Engineer: The target is a HEPN domain-containing protein from Betaproteobacteria, and the sequence may cover only one domain of it.

Target sequence: MKSALDLARRYLELADRDIVAFSKMKDDPDFHATTTCFHAQQGIEKCLKAVLVLHGIAFRKTHDLDELVDLLIARQIPHPFESTTLSVMNPYAVLLRYEDIEFAGVTPAEADKIVALVRRWAGEVVK

Starting antibody Fv, H: then L:, each chain numbered sequentially as shown: VH: QVQLLESGAELARPGASVKLSCKASGYFEFFYSMQWVRQRPGQGLEWIGAINLEFGLTRYSQKFKGKATLTADTSSSTASMQLSSLASEDSAVYYCARGAFFIIYWGQGTSVTVSS VL: DIQMTQSPSSLSASLGGKVTITCKANQDIIGMHAWYQHKPGKGPRLLIYYAKKKLSGISSRFSGSGSGRDYSFSISNLEPEDAATYYCLQLFEYPLTFGGGTKLEIK

Folding the sequences together gives this model.
Amino acid sequence: MKSALDLARRYLELADRDIVAFSKMKDDPDFHATTTCFHAQQGIEKCLKAVLVLHGIAFRKTHDLDELVDLLIARQIPHPFESTTLSVMNPYAVLLRYEDIEFAGVTPAEADKIVALVRRWAGEVVK
Amino acid sequence: QVQLLESGAELARPGASVKLSCKASGYFEFFYSMQWVRQRPGQGLEWIGAINLEFGLTRYSQKFKGKATLTADTSSSTASMQLSSLASEDSAVYYCARGAFFIIYWGQGTSVTVSS
Amino acid sequence: DIQMTQSPSSLSASLGGKVTITCKANQDIIGMHAWYQHKPGKGPRLLIYYAKKKLSGISSRFSGSGSGRDYSFSISNLEPEDAATYYCLQLFEYPLTFGGGTKLEIK
């Protein structure tokens, strides 16, 4: 039987796989920004899930970051970001299927700041 | 709180150019794009273009290519739009707005009047 | 470019009533859609993003819905301050495009 901490650490490990991919892609012009930012979104999502699992909070199978943040708010779990900070990343969960669009979103550099903020927080909570 | 401080109203003659500026103040750690939108009298909103304040990357509506030129000064958090070869149809209220995806923060608008 | 067809162009309604405004894209925009309120002398105000999510602090009287190409926006229990022009905006792909607007008058 896995503890809540074991499950949370697994989510954080999976988040780090996406964050490593994002970090390797973010400064490489050969990658389309939507592909790069897909990994940023996935990393953020898994960080949120890691913290929720640590606190024993159930969540749906979802890519909606706003829904996950709403769970943090409802259970009064401290977090260093506003909901709208993460909302801008939601589209990237589905945009990978739409290669070569010029989506009106954030840059990889802006996404990097969001990823760093969320990952640092998740790492402090999930020790 | 984010505030967008726009330059003042402009009165110009046909064929002239004007430069509108928009300075961002407050919290903008995550939203570096500045959008430009206009509204002609009795008309709806028209998107002109956008500039990324960090990297200078620009996008223009096809209608405004050659008419509008977007620039940015990252050190002062100021975006500027130059409108060239002004004609009466360029008389409008011009808005700057900030946000990547949602365009959350808007200026109050700058009036440009082109008259002979 | 993506065209946004907004209807109606104007409407008049009574205090306490309900209105619905529609916006149709000429292609699927997968919910990358927003609604703005615009009053004379002020900048536009974001009300609804992602087709149906309200920005923090926006009254529960405002709602949005839709997917694919078809989007709608409603205001219930109309109040005098709701008199404004409302615009939809697609945010899927550059160039960004607004609907033609709907002028709402309150009687």

The structures and binding outcomes discussed here are all computed predictions, not laboratory measurements.

The first candidate carries L:I30L, in CDR-L1. How does it compare with the starting design?

Analyst: It is expected to bind about as well, so the starting design remains the working design. L:I30 sits on the target's Y98. L:L30 keeps that contact and adds the target's P91 and L95, but H:F31 lets go of V88 and H:R59 of E102. One greasy side chain replaces another of the same size, which may be why little changes.

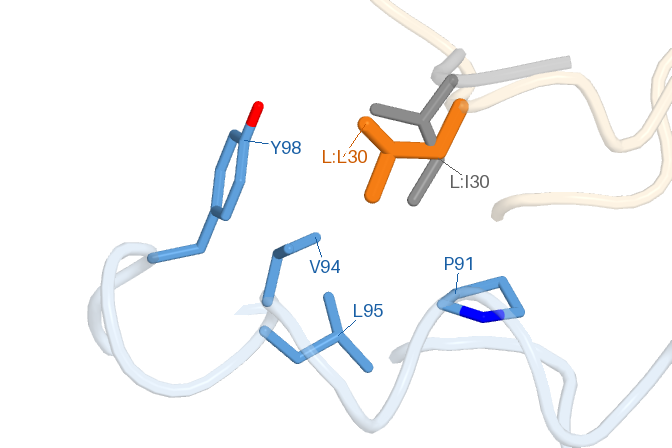
L:I30L, with the old side chain in gray, the new one in orange and the target's P91, V94, L95 and Y98 in blue; the old binder is laid onto the new pose. These views use one predicted model apiece and draw its polar contacts as dashes; only those that persist from model to model count as bonds in the text.

Engineer: Next is H:F30H, in CDR-H1.

Analyst: This candidate is expected to be a far weaker binder, and the mutation is dropped. H:F30 lies against the target's T85, K113, I114 and L117. The model cannot place H:H30 with any confidence, so its new contacts are unknown. A plausible reason is polarity: histidine is a poorer match than phenylalanine for the greasy I114 and L117.

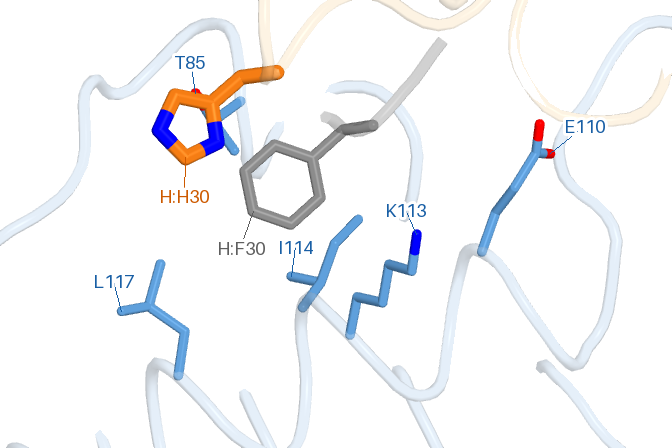
H:F30H beside the target's T85, E110, K113, I114 and L117.

Engineer: Now a pair: H:Y32N in CDR-H1 with H:A100E in CDR-H3.

Analyst: Together they are predicted to make a weaker binder, so neither is kept. H:Y32 touches the target's E110 and K113, with a hydrogen bond to K113 and another from its own backbone to E110. H:A100 only grazes the target's A104 and V106. Neither new side chain is placed reliably. Asparagine offers less surface than tyrosine, which may contribute, but the pair can't be split into separate effects.

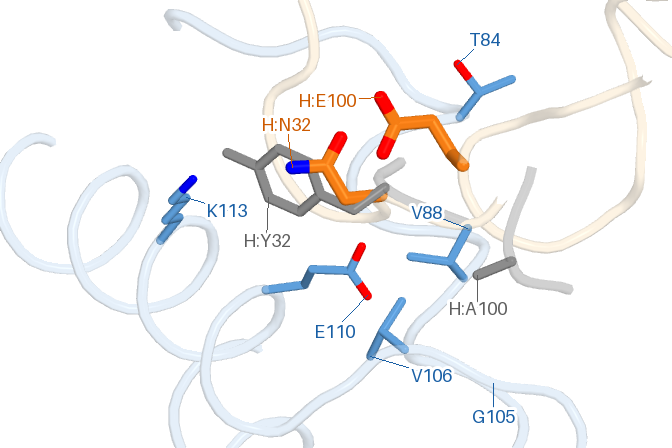
H:Y32N and H:A100E, laid onto the earlier design's pose, with the target's T84, V88, G105, V106, E110 and K113.

Engineer: And H:F31I with H:Y32E, both in CDR-H1?

Analyst: Again the candidate is expected to be a weaker binder, and the working design stands. H:F31 rests on the target's V88, while H:Y32 has the E110 and K113 contacts already described. Both replacements lack a trustworthy position. Glutamate could be repelled by E110 or attracted by K113, so charge alone doesn't settle the matter, and the blame can't be assigned to either mutation.

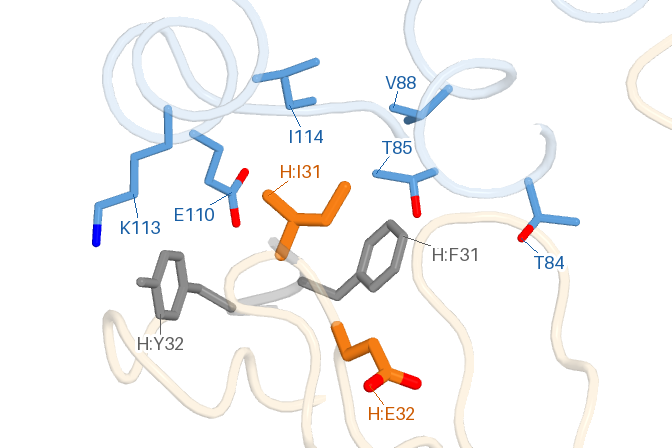
H:F31I and H:Y32E near the target's T84, T85, V88, E110, K113 and I114.

Engineer: What does L:L55F do, in CDR-L2?

Analyst: Hardly anything: predicted binding is level with the working design, which doesn't change. L:L55 has only a marginal contact with the target's T84, and L:F55 covers that residue more fully. The extra contact with a single threonine appears to be worth little here.

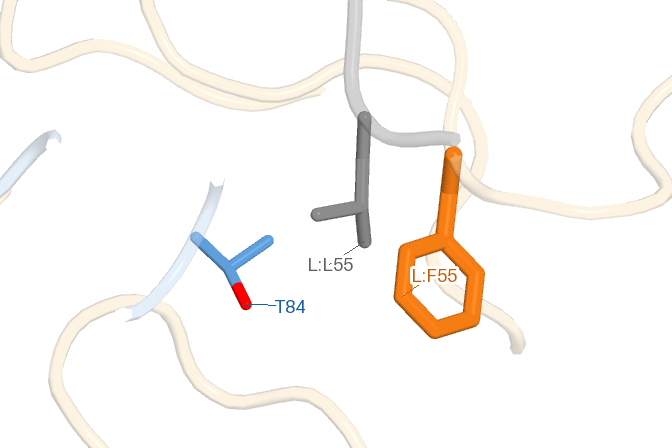
L:L55F next to the target's T84.

Engineer: The next candidate has L:M32I, in CDR-L1.

Analyst: It is expected to be a stronger binder, so L:I32 is carried forward. Both the old and the new side chain lie against the target's P91 and F103. Elsewhere, H:F55 gains E110, H:A100 gains T85 and H:F101 gains S87, while H:F31 loses V88 and H:R59 loses its salt bridge with E102. Isoleucine stays greasy, as this spot seems to like, but the contacts don't really explain the gain.

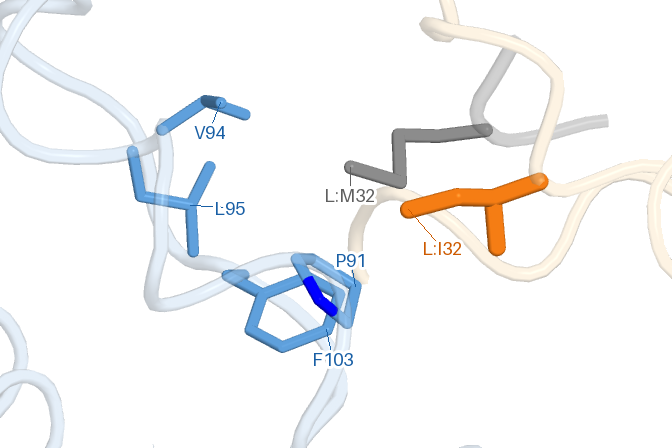
L:M32I with the target's P91, V94, L95 and F103.

Engineer: On that new working design, what about H:F30I?

Analyst: This one is also predicted to bind more strongly, and H:I30 joins L:I32 in the working design. H:F30 touches the target's T85, I114 and L117; H:I30 keeps the last two and gives up T85. The smaller side chain is still greasy, which probably suits I114 and L117, though the contacts alone would not forecast an improvement.

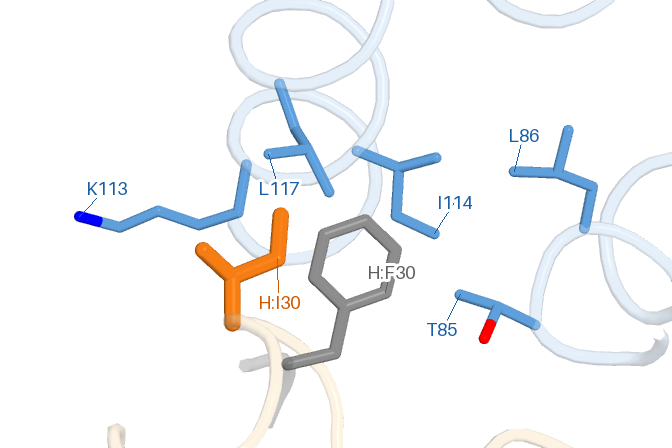
H:F30I beside the target's T85, L86, K113, I114 and L117.

Engineer: Back to CDR-L1, with L:I32F.

Analyst: The candidate is expected to be a much weaker binder, so L:I32 stays. That isoleucine sits against the target's P91 and F103, and the model gives no dependable position for L:F32. Phenylalanine is greasy too, so size is the likelier problem: it may be too bulky for this spot.

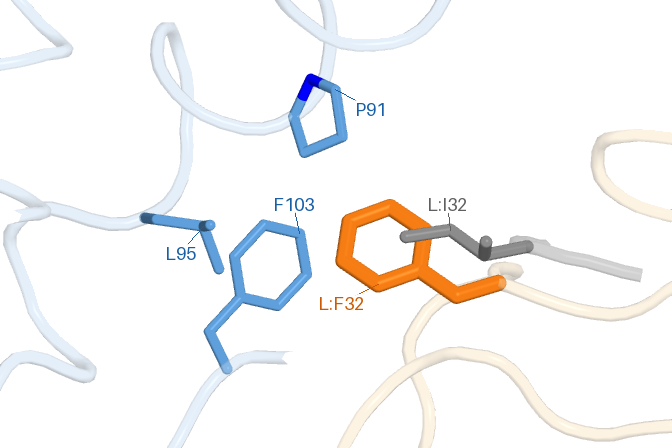
L:I32F with the target's P91, L95 and F103.

Engineer: Then a pair in CDR-L3: L:E93R and L:Y94W.

Analyst: Together they are predicted to give a stronger binder, and both enter the working design. L:E93 only skims the target's E102 and A104, whereas L:R93 lies firmly on E102. L:Y94 and L:W94 both cover A104. Elsewhere, H:Y105 gains E82 and L:Y50 gains N90, while L:K53 loses its salt bridge with D66. Removing a negative charge from beside E102 probably helps, but this candidate can't divide the credit.

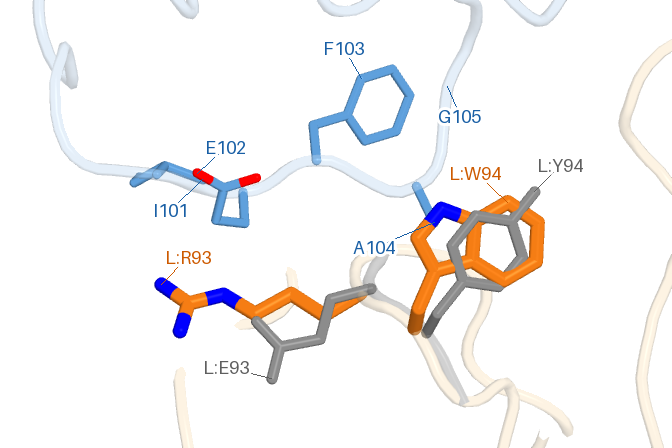
L:E93R and L:Y94W near the target's I101, E102, F103, A104 and G105.

Engineer: Does L:I32S change the picture in CDR-L1?

Analyst: It is expected to be a far weaker binder, and L:I32 is retained. The serine loses the target's P91 and barely reaches F103. H:R59 does form a salt bridge with E102, but H:F101 loses S87 and H:Y105 loses E82. A small, polar side chain likely leaves the greasy P91 and F103 poorly covered.

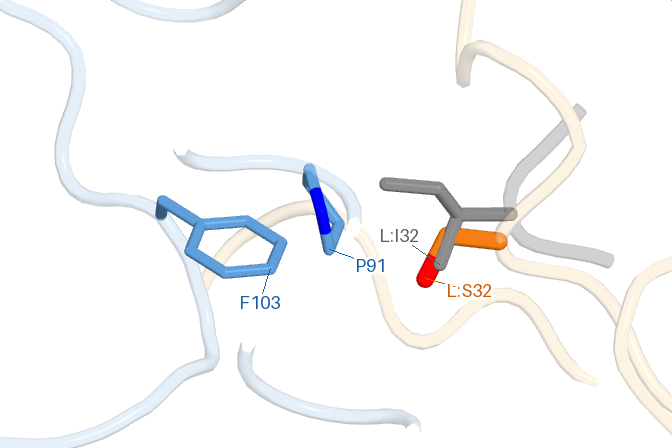
L:I32S with the target's P91 and F103.

Engineer: Now H:I104Q, in CDR-H3.

Analyst: Predicted binding is essentially unchanged, so the working design keeps H:I104. The isoleucine packs against the target's T84; the glutamine makes a hydrogen bond to it instead. H:E54 also loses its packing on K113. Threonine has both a methyl and a hydroxyl group, which may be why either kind of side chain is acceptable.

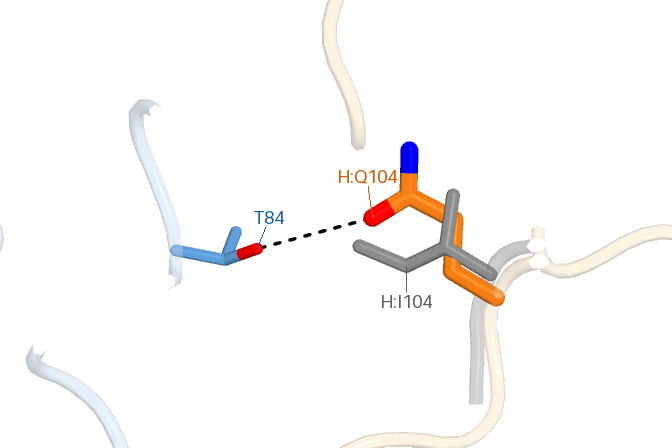
H:I104Q next to the target's T84.

Engineer: Another pair: H:F101P in CDR-H3 and L:F92L in CDR-L3.

Analyst: This candidate is expected to be a weaker binder, and both phenylalanines stay. H:F101 covers the target's S87, V88 and F103; H:P101 loses S87. L:F92 packs on F103, while L:L92 moves to I101, keeping the backbone-to-backbone hydrogen bond with A104. H:I30 also loses T85 and L117. The loss of two aromatic side chains may matter, but which one counts more is unknown.

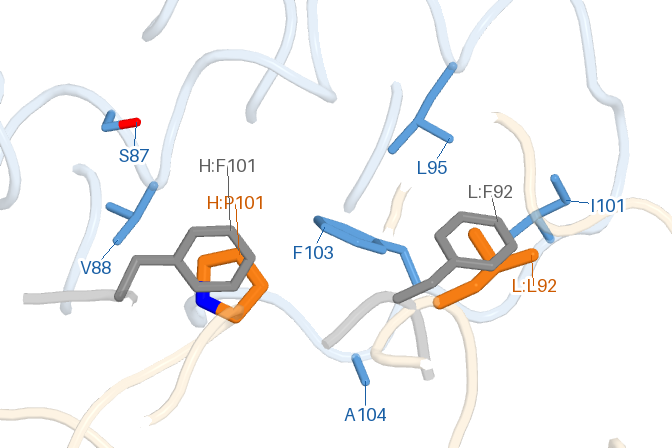
H:F101P and L:F92L near the target's S87, V88, L95, I101, F103 and A104.

Engineer: And H:N52F, in CDR-H2?

Analyst: A much weaker binder is predicted, so the working design keeps H:N52. The asparagine makes a hydrogen bond to the target's E110. H:F52 merely brushes E110 and G105, and H:Y105 loses E82 as well. The likely reason is polarity: a phenylalanine side chain cannot replace that hydrogen bond to a charged residue.

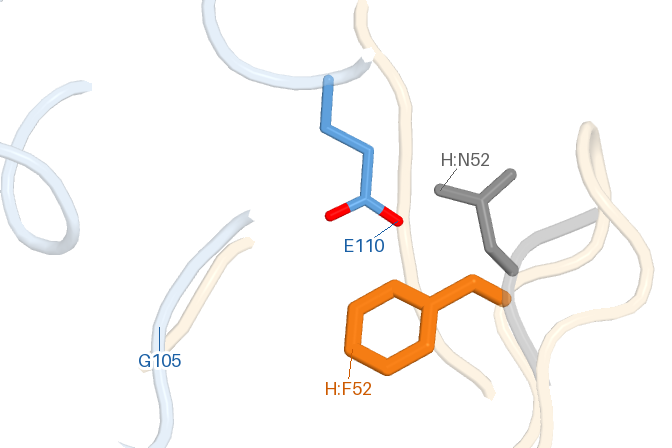
H:N52F with the target's G105 and E110.

Engineer: L:R93L returns to one of the CDR-L3 positions from the earlier pair.

Analyst: It is expected to bind about equally well, and L:R93 is left in place. The arginine lies on the target's E102; the leucine shifts to I101. L:F92 gains L95, but H:E54 loses K113, H:I104 loses T84 and H:Y105 loses E82. With L:W94 present, then, a positive charge at L:93 doesn't seem essential. Moving away from glutamate may have mattered more, though that remains untested on its own.

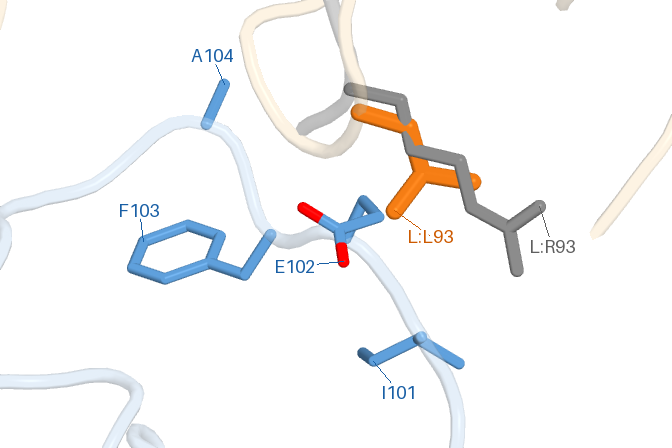
L:R93L near the target's I101, E102, F103 and A104.

Engineer: What about L:Y50E in CDR-L2, combined with L:R93K?

Analyst: The combination is expected to be a weaker binder and is not adopted. The side chain of L:Y50 makes a hydrogen bond to the target's S87 backbone and packs on S87 and N90. L:E50 makes a hydrogen bond to N90 but lies close to D66, where like charges should repel. L:K93 trades the contact with E102 for a salt bridge with D100. The charge clash is a reasonable suspect, not a proven one, since two positions change.

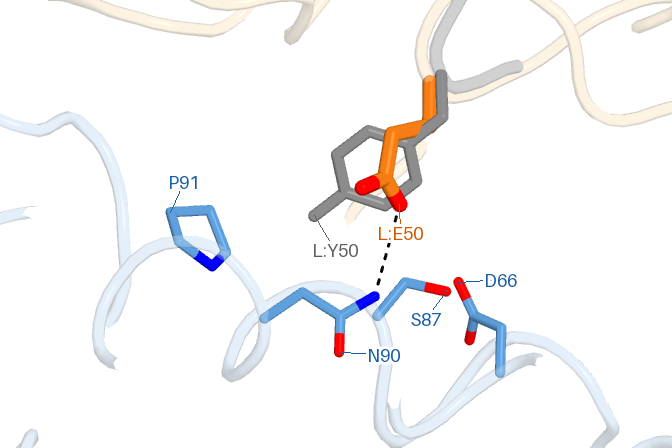
L:Y50E with the target's D66, S87, N90 and P91.

Engineer: And the opposite charge at that position, alone: L:Y50R?

Analyst: That too is predicted to be a weaker binder, and L:Y50 stays. L:R50 forms salt bridges with the target's D64 and D66, but the tyrosine's contacts with S87 and N90 disappear. L:K53 gives up its salt bridge with D64 and forms one with D70. The new charge pairs apparently don't repay what the tyrosine provided.

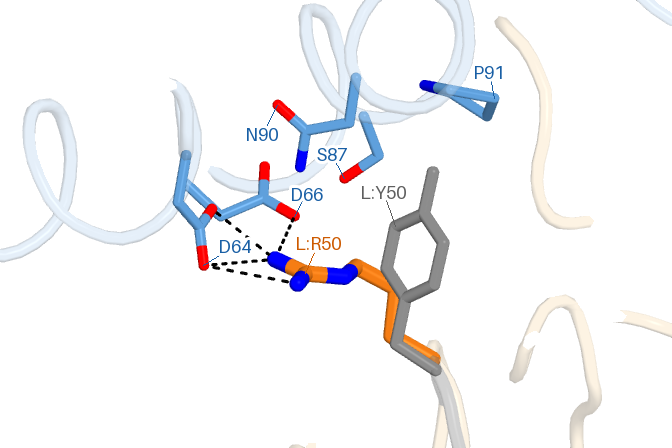
L:Y50R with the target's D64, D66, S87, N90 and P91.

Engineer: Which design comes out best overall?

Analyst: The one carrying H:F30I, L:M32I, L:E93R and L:Y94W, which is expected to be a far stronger binder than the starting design.

Final design, H: then L:, numbered as before: VH: QVQLLESGAELARPGASVKLSCKASGYFEIFYSMQWVRQRPGQGLEWIGAINLEFGLTRYSQKFKGKATLTADTSSSTASMQLSSLASEDSAVYYCARGAFFIIYWGQGTSVTVSS VL: DIQMTQSPSSLSASLGGKVTITCKANQDIIGIHAWYQHKPGKGPRLLIYYAKKKLSGISSRFSGSGSGRDYSFSISNLEPEDAATYYCLQLFRWPLTFGGGTKLEIK

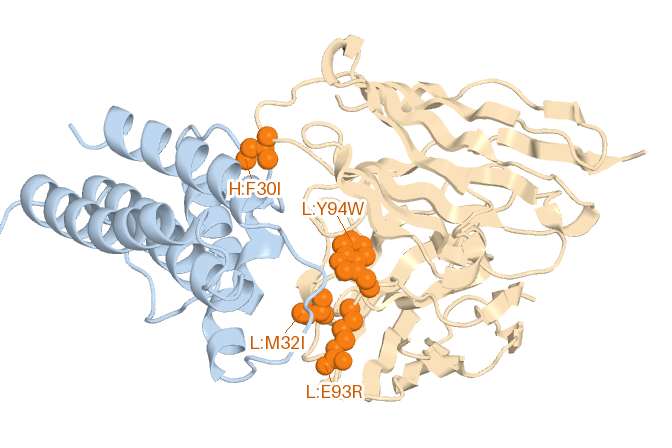
The whole final complex, with the target in pale blue, the binder in pale orange and the side chains that differ from the start as orange spheres.

Engineer: What does this target want from a binder?

Analyst: The predictions favor greasy side chains of the right size at two positions. At H:30, facing the target's I114 and L117, isoleucine is preferred to phenylalanine, and histidine is strongly disfavored. At L:32, against P91 and F103, isoleucine beats methionine, while bulky phenylalanine and small, polar serine both do badly.

Engineer: And where is something more specific needed?

Analyst: At L:50, tyrosine is favored for its contacts with the target's S87 and N90. Arginine does worse despite its salt bridges, and glutamate does worse in a pair. At H:52, asparagine is favored for its hydrogen bond to E110, and phenylalanine is a poor substitute. Keeping the aromatics H:F101 and L:F92 also looks wise, as does keeping H:F31 and H:Y32, but those were changed only in combinations, so their separate weights are uncertain.

Engineer: Where is there freedom?

Analyst: L:30, L:55 and H:104 tolerate the single swaps tried. L:93 accepts arginine or leucine beside L:W94, and the predicted gain from L:E93R with L:Y94W remains a shared one. What the predictions advise avoiding is polarity against the greasy patches, excess bulk at L:32, and giving up a well-fitted side chain just to gain a salt bridge.